# Changes at the interface of an antibody Fv and a DUF4298 protein

The starting design is an antibody Fv modelled against the helices and loops of a DUF4298 domain-containing protein from Lactobacillales.

Target: MESEARIQAMENHADRVAALLTDFSKSLEAYAKSQAAVNKLSDYYGSEEWYRDFEVSNQGVLPSDLKCGVLSEDQVYNLLTDNYELAIRMLEIATQVIQNY

Starting design: VH: EVQLQESGPSLVKPSQTLSLTCSVTGDSVTSDNWSWIRKFPGNKLEYMGYINKRGGTLYHPSLKSRISITRDTSKNQYYLQLNSVTTEDTATYYCARISKDYWGQGTSVTVSS VL: DIVLTQSPATLSVTPGDSVSLSCRASQSVSSYLHWYQQKSHESPRLLIKYASTSMSGIPSRFSGSGSGTDFTLSINSVETEDFGMYFCQQSNSRLTTFGGGTKLEIK

Predicted structure:
């Protein structure tokens, strides 16, 4: 393999890695900032307020166009569990990166 | 592993009450929300309602006058009761925990004279 | 309640064809739209959540897109195991609802 061809191949790898790191860093920062919202949902789900809002929603006194998906069977539970499972996947990947260093 | 199993009659006469049982294994019936869903002969699905961790219920508006979802924590079961059935209630009935995509096998109920 | 209208009601295709199934909501469901598959004599199975996020173990030939009121499930190169019913489901309101379904059948 000529040095020129090898250098070009390694530059292509470097550019791809740099772009991936840049994009992931932005997403990771946004993810970290979103954890405050996740914590508010976690505190709400199963709280006295959640059950009160559940009962109020059955009384027909709320605006008919009020978005109430947080009172559905699955929305908040799925968001919280999806976040947890993503965190586990992040630990798995981070462990592999460190082990190969 | 969470498992759900429906049981109850396969044939109910019009105007009677349909009573179905969901037996839950691998989790407590009080630790999550649980629902009933039915599939009509034309393959249309209808979410009937759910019971929350404290036993509070939410029902489909079209069923609200006839439906009851309850539970028995000592047996780890929850129940569907549908009053005053008609032939339009003929369907396959599923108990489900839609979160995490857990479904029973379904039980076929025919409402016929 | 939020009505989900699926079209077409039936798709007759040959294995290897690519298809798109439509789900239209009567009002915005944001991205809280999910896709289920149900084969004969089986319980429904979640394929896609939040419009476009594939569940673990779902073949890559399944993909979802859309937000608001218009959603699409795409199956690239249908396989014989894919025949059955497909339903959309929304969780943007306290009462979840399902679409009327699309039957995917062999031509």
């Amino acid at each position: 393999m000529e040095s020129e061809a090898r250098i070009q191949a390694m530059e292509n790898h470097a550019d791809r890695v740099a772009a991936l790191l840049t994009d992931f860093s932005k997403s990771l920062e946004a993810y970290a900032k979103s954890q405050a919202a996740v914590n508010k949902l976690s505190d709400y789900y199963g709280s006295e307020e959640w059950y009160r809002d559940f009962e109020v929603s059955n009384q027909g006194v709320l605006p008919s166009d009020l978005k109430c998906g947080v009172l559905s069977e699955d929305q908040v539970y799925n968001l919280l569990t999806d976040n947890y499972e993503l965190a586990i996947r992040m630990l798995e990947i981070a462990t592999q990166v460190i082990q190969n260093y | 592993e969470v498992q759900l199993q429906e049981s109850g009659p396969s044939l109910v006469k019009p105007s009677q009450t349909l009573s179905l049982t969901c037996s839950v294994t691998g989790d407590s019936v009080t630790s999550d929300n649980w629902s009933w869903i039915r599939k009509f002969p034309g393959n249309k699905l209808e979410y009937m309602g759910y019971i929350n961790k404290r036993g509070g219920t939410l029902y489909h508006p079209s069923l609200k006058s006839r439906i009851s979802i309850t539970r028995d924590t000592s047996k780890n079961q929850y129940y569907l009761q549908l009053n005053s059935v008609t032939t339009e209630d003929t369907a396959t009935y599923y108990c489900a925990r839609i979160s995490k995509d857990y479904w029973g096998q379904g039980t076929s109920v025919t409402v016929s004279s | 309640d939020i009505v989900l209208t699926q079209s077409p009601a039936t798709l007759s295709v040959t294995p290897g064809d690519s298809v798109s199934l439509s789900c239209r909501a009567s009002q915005s469901v944001s991205s809280y739209l999910h896709w289920y598959q149900q084969k004969s004599h089986e319980s429904p199975r979640l394929l896609i959540k939040y419009a476009s996020t594939s569940m673990s173990g779902i073949p890559s030939r399944f993909s979802g897109s859309g937000s608001g009121t218009d959603f699409t499930l795409s199956i690239n190169s249908v396989e014989t195991e894919d025949f059955g019913m497909y339903f959309c489901q929304q969780s943007n309101s306290r009462l979840t609802t399902f679409g009327g379904g699309t039957k995917l059948e062999i031509k």

All structures are predictions, and each outcome comes from comparing modelled interfaces, with nothing measured. Heavy-chain and light-chain residues carry the prefixes H: and L:, target residues have none, and numbering runs sequentially along each chain.

The Fv sits over the target loop containing Glu73 and Asp74. H:Ser35, H:Tyr47 and the backbone of H:Ile98 hydrogen-bond to Glu73. CDR-H2 covers the aromatic patch of Trp50, Tyr51 and Phe54, while CDR-H3 reaches Tyr77. The light chain meets Ser57, Asn58, the stretch from Lys67 to Leu71, and the helix bearing Gln75, Leu79 and Asp82.

## L:Tyr32Asp

L:Tyr32 in CDR-L1 rests against Gln75. With aspartate in its place, predicted affinity falls sharply, and no reliable pose emerges. The change probably costs useful ring packing while bringing negative charge toward an already acidic surface.

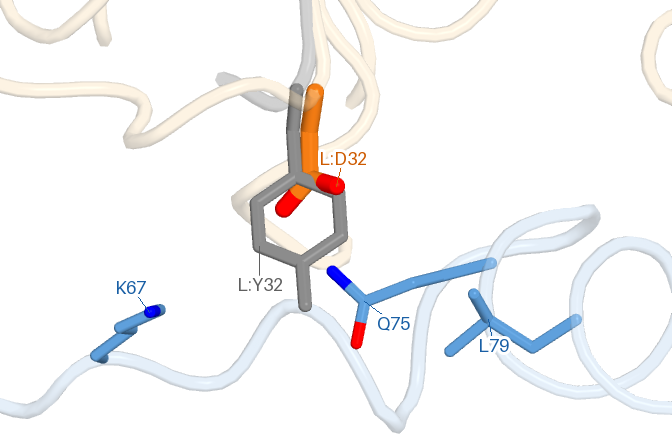
L:Tyr32Asp, overlaid on the earlier pose near Lys67, Gln75 and Leu79, with the old side chain gray, the new one orange and target residues blue. Dashes in these pictures mark polar contacts in a single prediction; a bond that most other predictions lack is treated as absent in the text.

## H:Lys100Thr

Threonine replaces H:Lys100, a CDR-H3 residue lying against Tyr77. The calculation strongly disfavors this mutant and cannot place it with confidence. A short, branched side chain presumably lacks the reach to cover the ring, and losing positive charge may also matter.

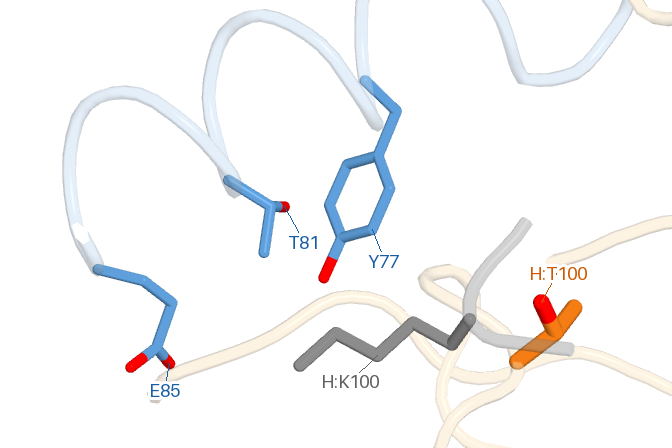
H:Lys100Thr with target residues Tyr77, Thr81 and Glu85.

## H:Arg97Thr

H:Arg97, at the base of CDR-H3, only grazes Glu73 and Tyr77. Changing it to threonine is predicted to destabilize the complex greatly, leaving the pose uncertain. Such light contacts do not explain the loss; arginine may support the loop or complement the target's charge.

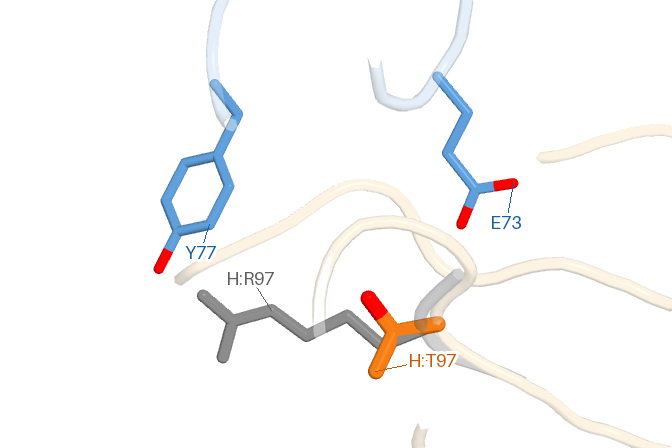
H:Arg97Thr, overlaid on the earlier pose beside Glu73 and Tyr77.

## H:Ser99Gly

This change removes the side chain of H:Ser99, which contacts Asp74 and Tyr77 from CDR-H3. Predicted affinity increases, and the mutant becomes the best design so far.

Glycine itself makes little contact, but H:Arg97 now packs against Glu73 and L:Tyr50 against Asn78, while L:Arg94 loses a backbone hydrogen bond with Cys68. A smaller, more flexible residue may let its neighbors settle closer.

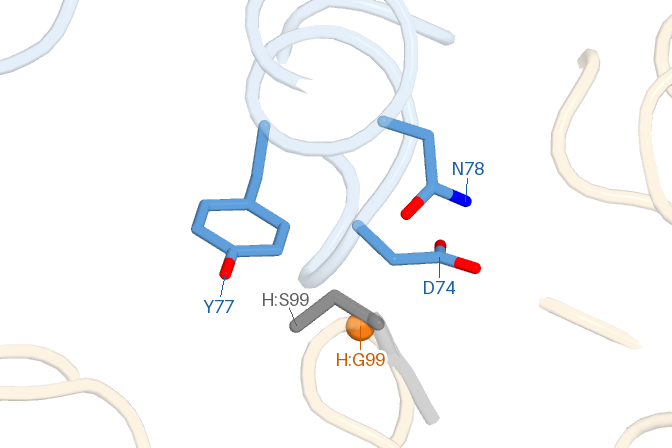
H:Ser99Gly facing Asp74, Tyr77 and Asn78.

## H:Leu58Pro

With H:Gly99 carried forward, proline replaces H:Leu58, a CDR-H2 residue touching Phe54. The change is computed to be highly unfavorable, with no dependable binding geometry. Proline may distort the strand that presents both this position and H:Thr57, whose backbone bonds to Asn58.

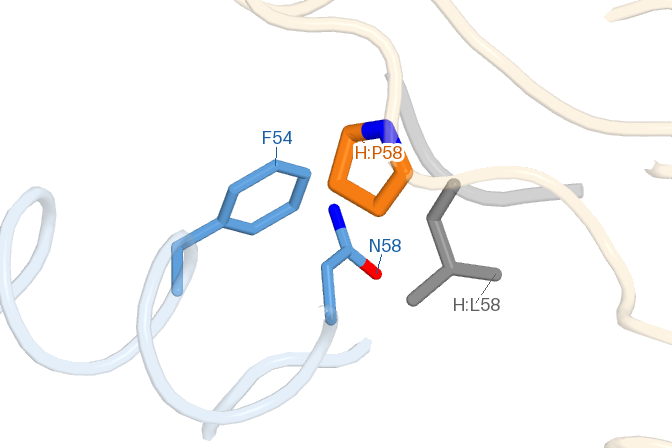
H:Leu58Pro, overlaid on the earlier pose near Phe54 and Asn58.

## H:Tyr50Thr and L:Tyr50Asp

H:Tyr50 in CDR-H2 contacts Phe54, Ser72 and Glu73 and hydrogen-bonds to the Leu71 backbone. L:Tyr50 in CDR-L2 lies against Asn78, Leu79 and Asp82, bonding to the backbone of the first two. They become threonine and aspartate, respectively.

Predicted affinity decreases steeply, and the pose is unresolved. Lost aromatic surface and a new carboxylate near Asp82 are plausible causes, but the two changes cannot be separated.

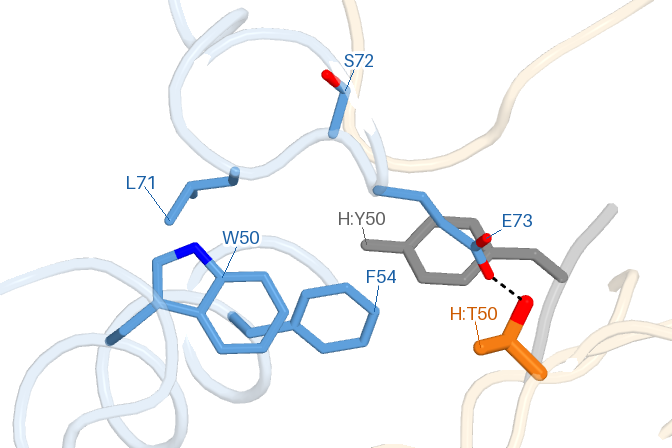
H:Tyr50Thr among Trp50, Phe54, Leu71, Ser72 and Glu73.

## L:Asn92Tyr

L:Asn92 in CDR-L3 touches and hydrogen-bonds to Lys67, and its backbone pairs with that of Gly69. Tyrosine here is disfavored by the calculation. The packing and backbone bond survive, but the bond to Lys67 does not, suggesting that a compact amide suits this spot better than a ring.

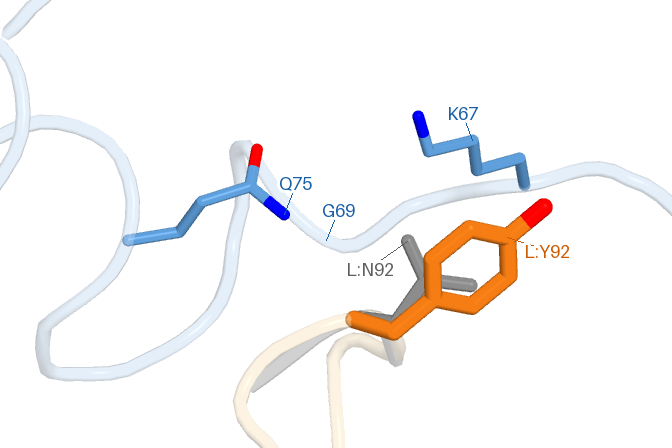
L:Asn92Tyr with Lys67, Gly69 and Gln75.

## L:Arg94Val

Valine replaces L:Arg94 of CDR-L3, which hydrogen-bonds to Ser57 and Asn58 and lies along Ser57, Cys68 and Leu71. A large fall in predicted affinity follows, and the Fv has no convincing placement. Valine is probably too short to span this site, and its side chain cannot donate hydrogen bonds.

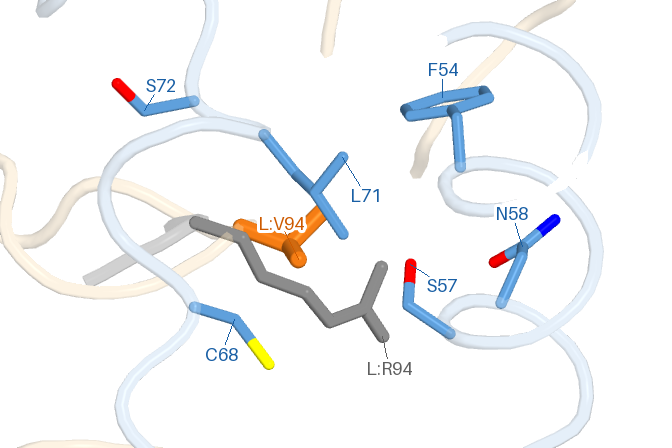
L:Arg94Val near Ser57, Asn58, Cys68 and Leu71.

## H:Asn33Tyr

In the best design so far, H:Asn33 of CDR-H1 only brushes Tyr45 and Glu73. Substituting tyrosine is predicted to destabilize the complex. The ring packs against Tyr45 and Trp50, and L:Arg94 regains its backbone bond with Cys68, but L:Asn92 loses its hold on Lys67. Added bulk may improve local packing at the expense of fit elsewhere.

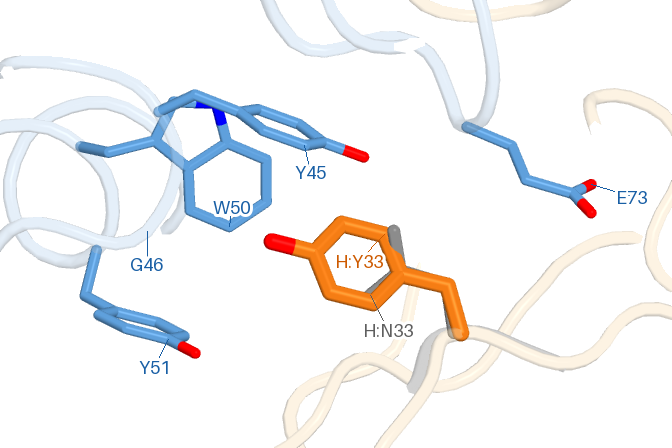
H:Asn33Tyr beside Tyr45, Trp50, Tyr51 and Glu73.

## H:Gly99Arg

Arginine goes in at H:Gly99, which skims Glu73, Asp74, Tyr77 and Asn78. The mutant is heavily disfavored by the calculation and yields no trustworthy pose. Since glycine also outperforms serine, limited room or backbone geometry seems to matter more here than matching the nearby negative charge.

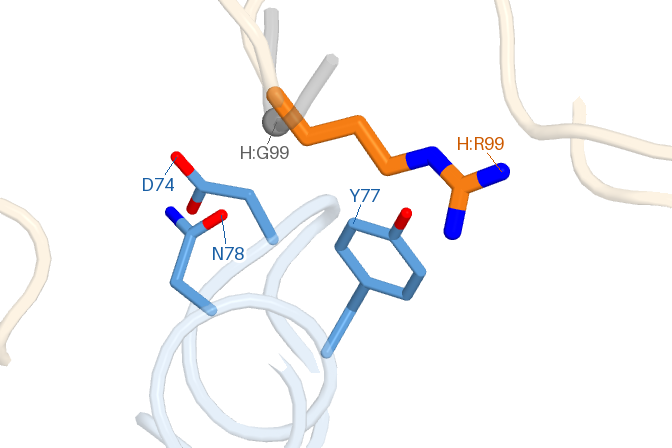
H:Gly99Arg with Asp74, Tyr77 and Asn78.

## H:Arg54Asp

H:Arg54 in CDR-H2 forms a salt bridge with Glu48 and leans on Tyr51. When it becomes aspartate, predicted affinity falls a long way, and the arrangement of the complex is unclear. Reversing the charge likely turns attraction to Glu48 into repulsion.

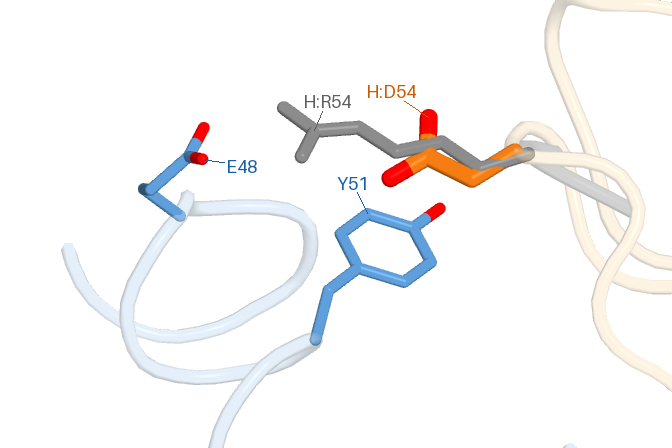
H:Arg54Asp next to Glu48 and Tyr51.

## L:Ser91Asn

L:Ser91 in CDR-L3 engages Gln75 through a backbone hydrogen bond. The change to asparagine is computed to be favorable and is carried forward with H:Gly99.

Asparagine keeps that bond, adds one to Asp74, and packs against Asp74 and Gln75. Backbone bonds form from H:Gly99 to Glu73 and from L:Arg94 to Cys68, although some contacts lapse, including the bond from H:Tyr47 to Glu73. The longer amide probably helps by reaching a carboxylate that serine leaves unused.

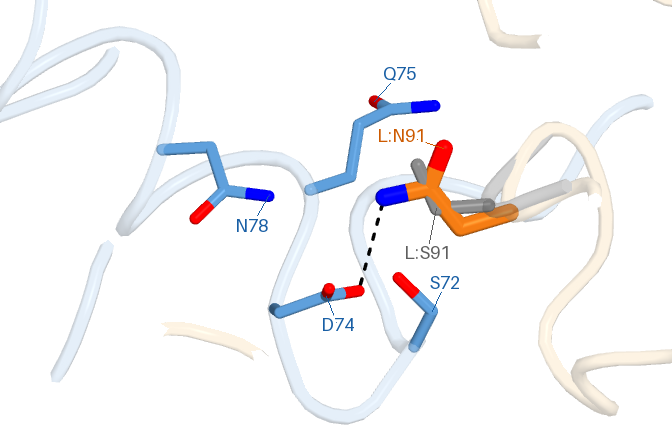
L:Ser91Asn among Ser72, Asp74, Gln75 and Asn78.

## H:Asp32Asn and H:Lys100Arg

H:Asp32 in CDR-H1, which has no consistent target contact, becomes asparagine, while H:Lys100, against Tyr77, becomes arginine. Predicted affinity rises, and both changes join the best design so far.

H:Arg100 covers Tyr77 and Thr81 and forms a salt bridge with Glu85, whereas H:Asn32 just grazes Tyr77. H:Arg97 trades its Glu73 contacts for a hydrogen bond to Tyr77, and H:Tyr47 bonds to Glu73 again. Arginine's reach and the removal of a negative charge could both contribute; neither is tested alone.

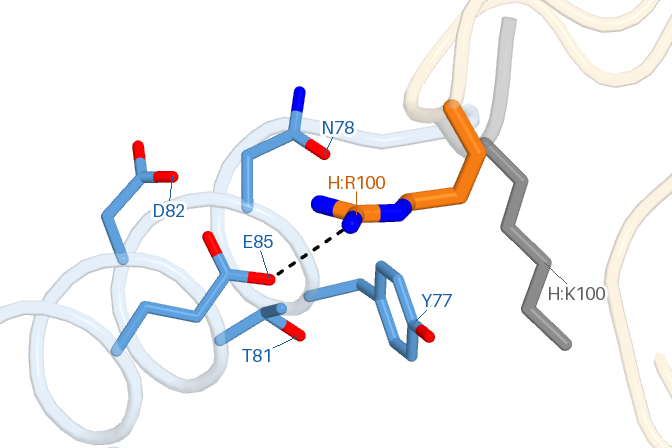
H:Lys100Arg alongside Tyr77, Thr81, Asp82 and Glu85.

## H:Gly56Gln

Glutamine adds a side chain at H:Gly56 in CDR-H2, which makes only glancing contact with Phe54 and Glu55. Predicted affinity is essentially unchanged, so glycine stays.

The glutamine hydrogen-bonds to Glu55 and the Tyr51 backbone and packs against Tyr51 and Phe54, but H:Asn52 loses contact with Phe54. That loss and the cost of ordering a flexible side chain may cancel the gains.

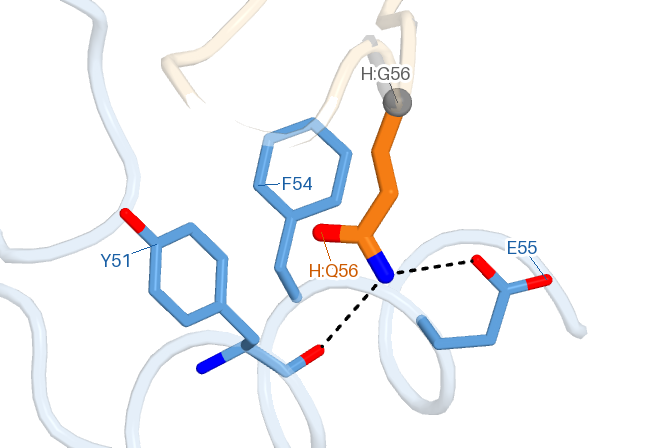
H:Gly56Gln with Tyr51, Phe54 and Glu55.

## H:Ser35Gly

H:Ser35 in CDR-H1 hydrogen-bonds to Glu73. With glycine there, predicted affinity decreases. The position no longer engages the target, and H:Tyr50 and H:Asn52 lose some packing. H:Arg100 gains salt bridges with Glu73 and Asp74, which apparently cannot make up for a well-placed hydroxyl.

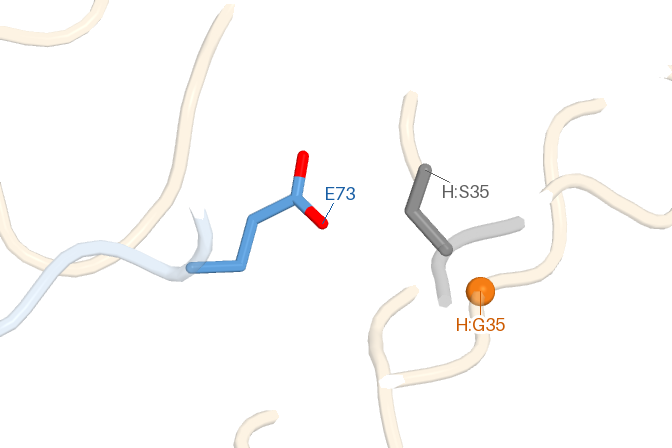
H:Ser35Gly opposite Glu73.

## H:Ile98Leu

Leucine replaces H:Ile98 of CDR-H3, which packs against Glu73 and Asp74 and bonds to Glu73 through its backbone. The change is computed to be about neutral and is not kept. Leucine makes the same contacts, so the exact branching seems unimportant.

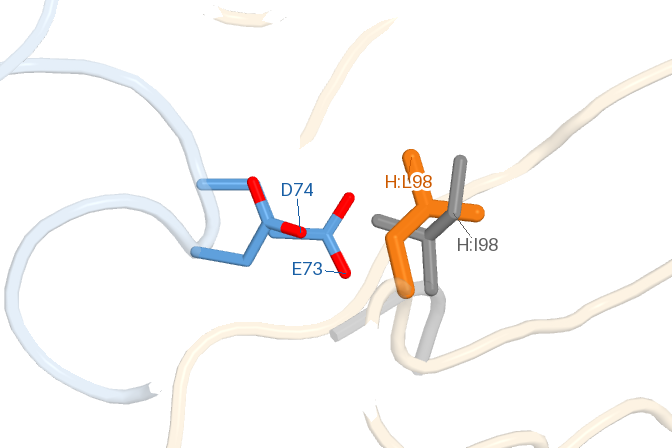
H:Ile98Leu beside Glu73 and Asp74.

## H:Gly56Gln and L:Ser93Asp

Glutamine again replaces H:Gly56, near Phe54 and Glu55, now with aspartate at L:Ser93, a CDR-L3 residue lightly touching Cys68, Gly69 and Ser72. The calculation shows no clear preference, and neither change is retained.

H:Gln56 contacts Tyr51 and Phe54 as before, without the Glu55 bond. L:Asp93 remains marginal to the interface, which may be why its charge is tolerated.

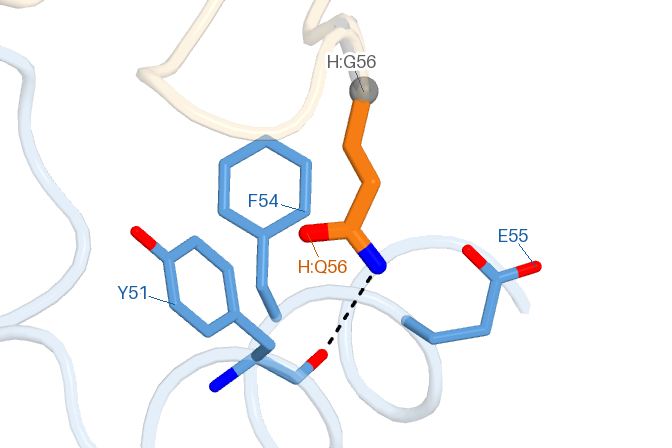
H:Gly56Gln in the double mutant, near Tyr51, Phe54 and Glu55.

## H:Asn33Ile and L:Tyr32Met

H:Asn33 now touches Glu73 and hydrogen-bonds to its backbone, while L:Tyr32 still rests on Gln75. Changing them to isoleucine and methionine, respectively, is predicted to destabilize the complex severely.

The Fv shifts. L:Met32 contacts Gln75 and Leu79, H:Ile33 scarcely reaches Tyr45, and both H:Ser35 and H:Tyr47 lose their bonds to Glu73. Disruption of this polar network probably outweighs new contacts elsewhere, though neither change can be singled out.

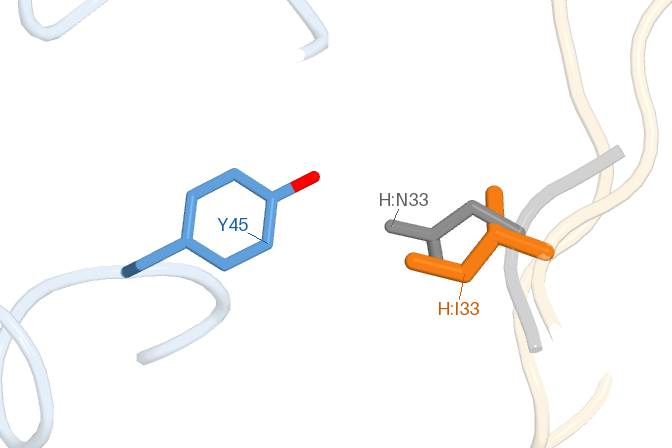
H:Asn33Ile near Tyr45, with the earlier binder overlaid on the mutant's pose.

## The resulting design

The best design overall combines H:Asp32Asn, H:Ser99Gly, H:Lys100Arg and L:Ser91Asn. Its predicted affinity is far above that of the starting design, and its interface is modelled with confidence.

Final design: VH: EVQLQESGPSLVKPSQTLSLTCSVTGDSVTSNNWSWIRKFPGNKLEYMGYINKRGGTLYHPSLKSRISITRDTSKNQYYLQLNSVTTEDTATYYCARIGRDYWGQGTSVTVSS VL: DIVLTQSPATLSVTPGDSVSLSCRASQSVSSYLHWYQQKSHESPRLLIKYASTSMSGIPSRFSGSGSGTDFTLSINSVETEDFGMYFCQQNNSRLTTFGGGTKLEIK

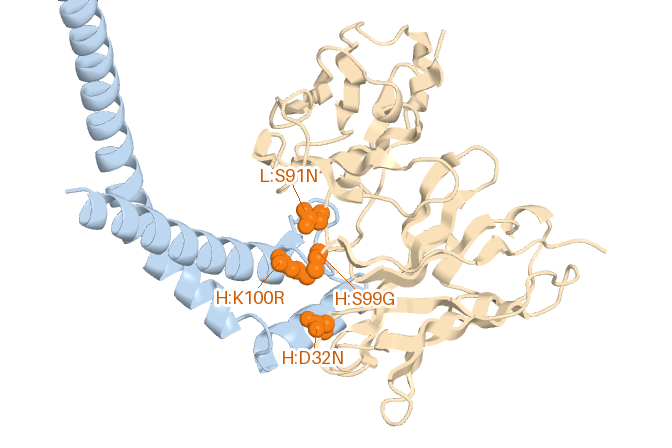
The whole final complex, with the target pale blue, the binder pale orange and side chains that differ from the start as orange spheres.

## What the predictions favor against this target

The predictions favor well-placed hydrogen-bond donors around Glu73 and Asp74: hydroxyls at H:Ser35 and H:Tyr47, and compact amides at H:Asn33 and L:Asn91. H:Ile98 adds a backbone bond and aliphatic packing that leucine supplies about equally well. Beside it, H:Gly99 is preferred over either larger residue tried.

Around this center, the models favor long, positive side chains: H:Arg54 at Glu48, H:Arg97 at Tyr77, L:Arg94 at Ser57 and Asn58, and H:Arg100 reaching Glu85, the last tested together with neutral H:Asn32. H:Tyr50 and H:Leu58 supply aromatic and aliphatic packing against Phe54, the rings of L:Tyr32 and L:Tyr50 cover Gln75 and Leu79, and the small amide of L:Asn92 suits Lys67.

The calculations argue against shortening the basic residues, replacing contacting rings or arginines with aspartate, putting proline at H:Leu58, or exchanging interface asparagines for bulkier, less polar residues. Extra contacts alone, as at H:Gln56, need not raise predicted affinity.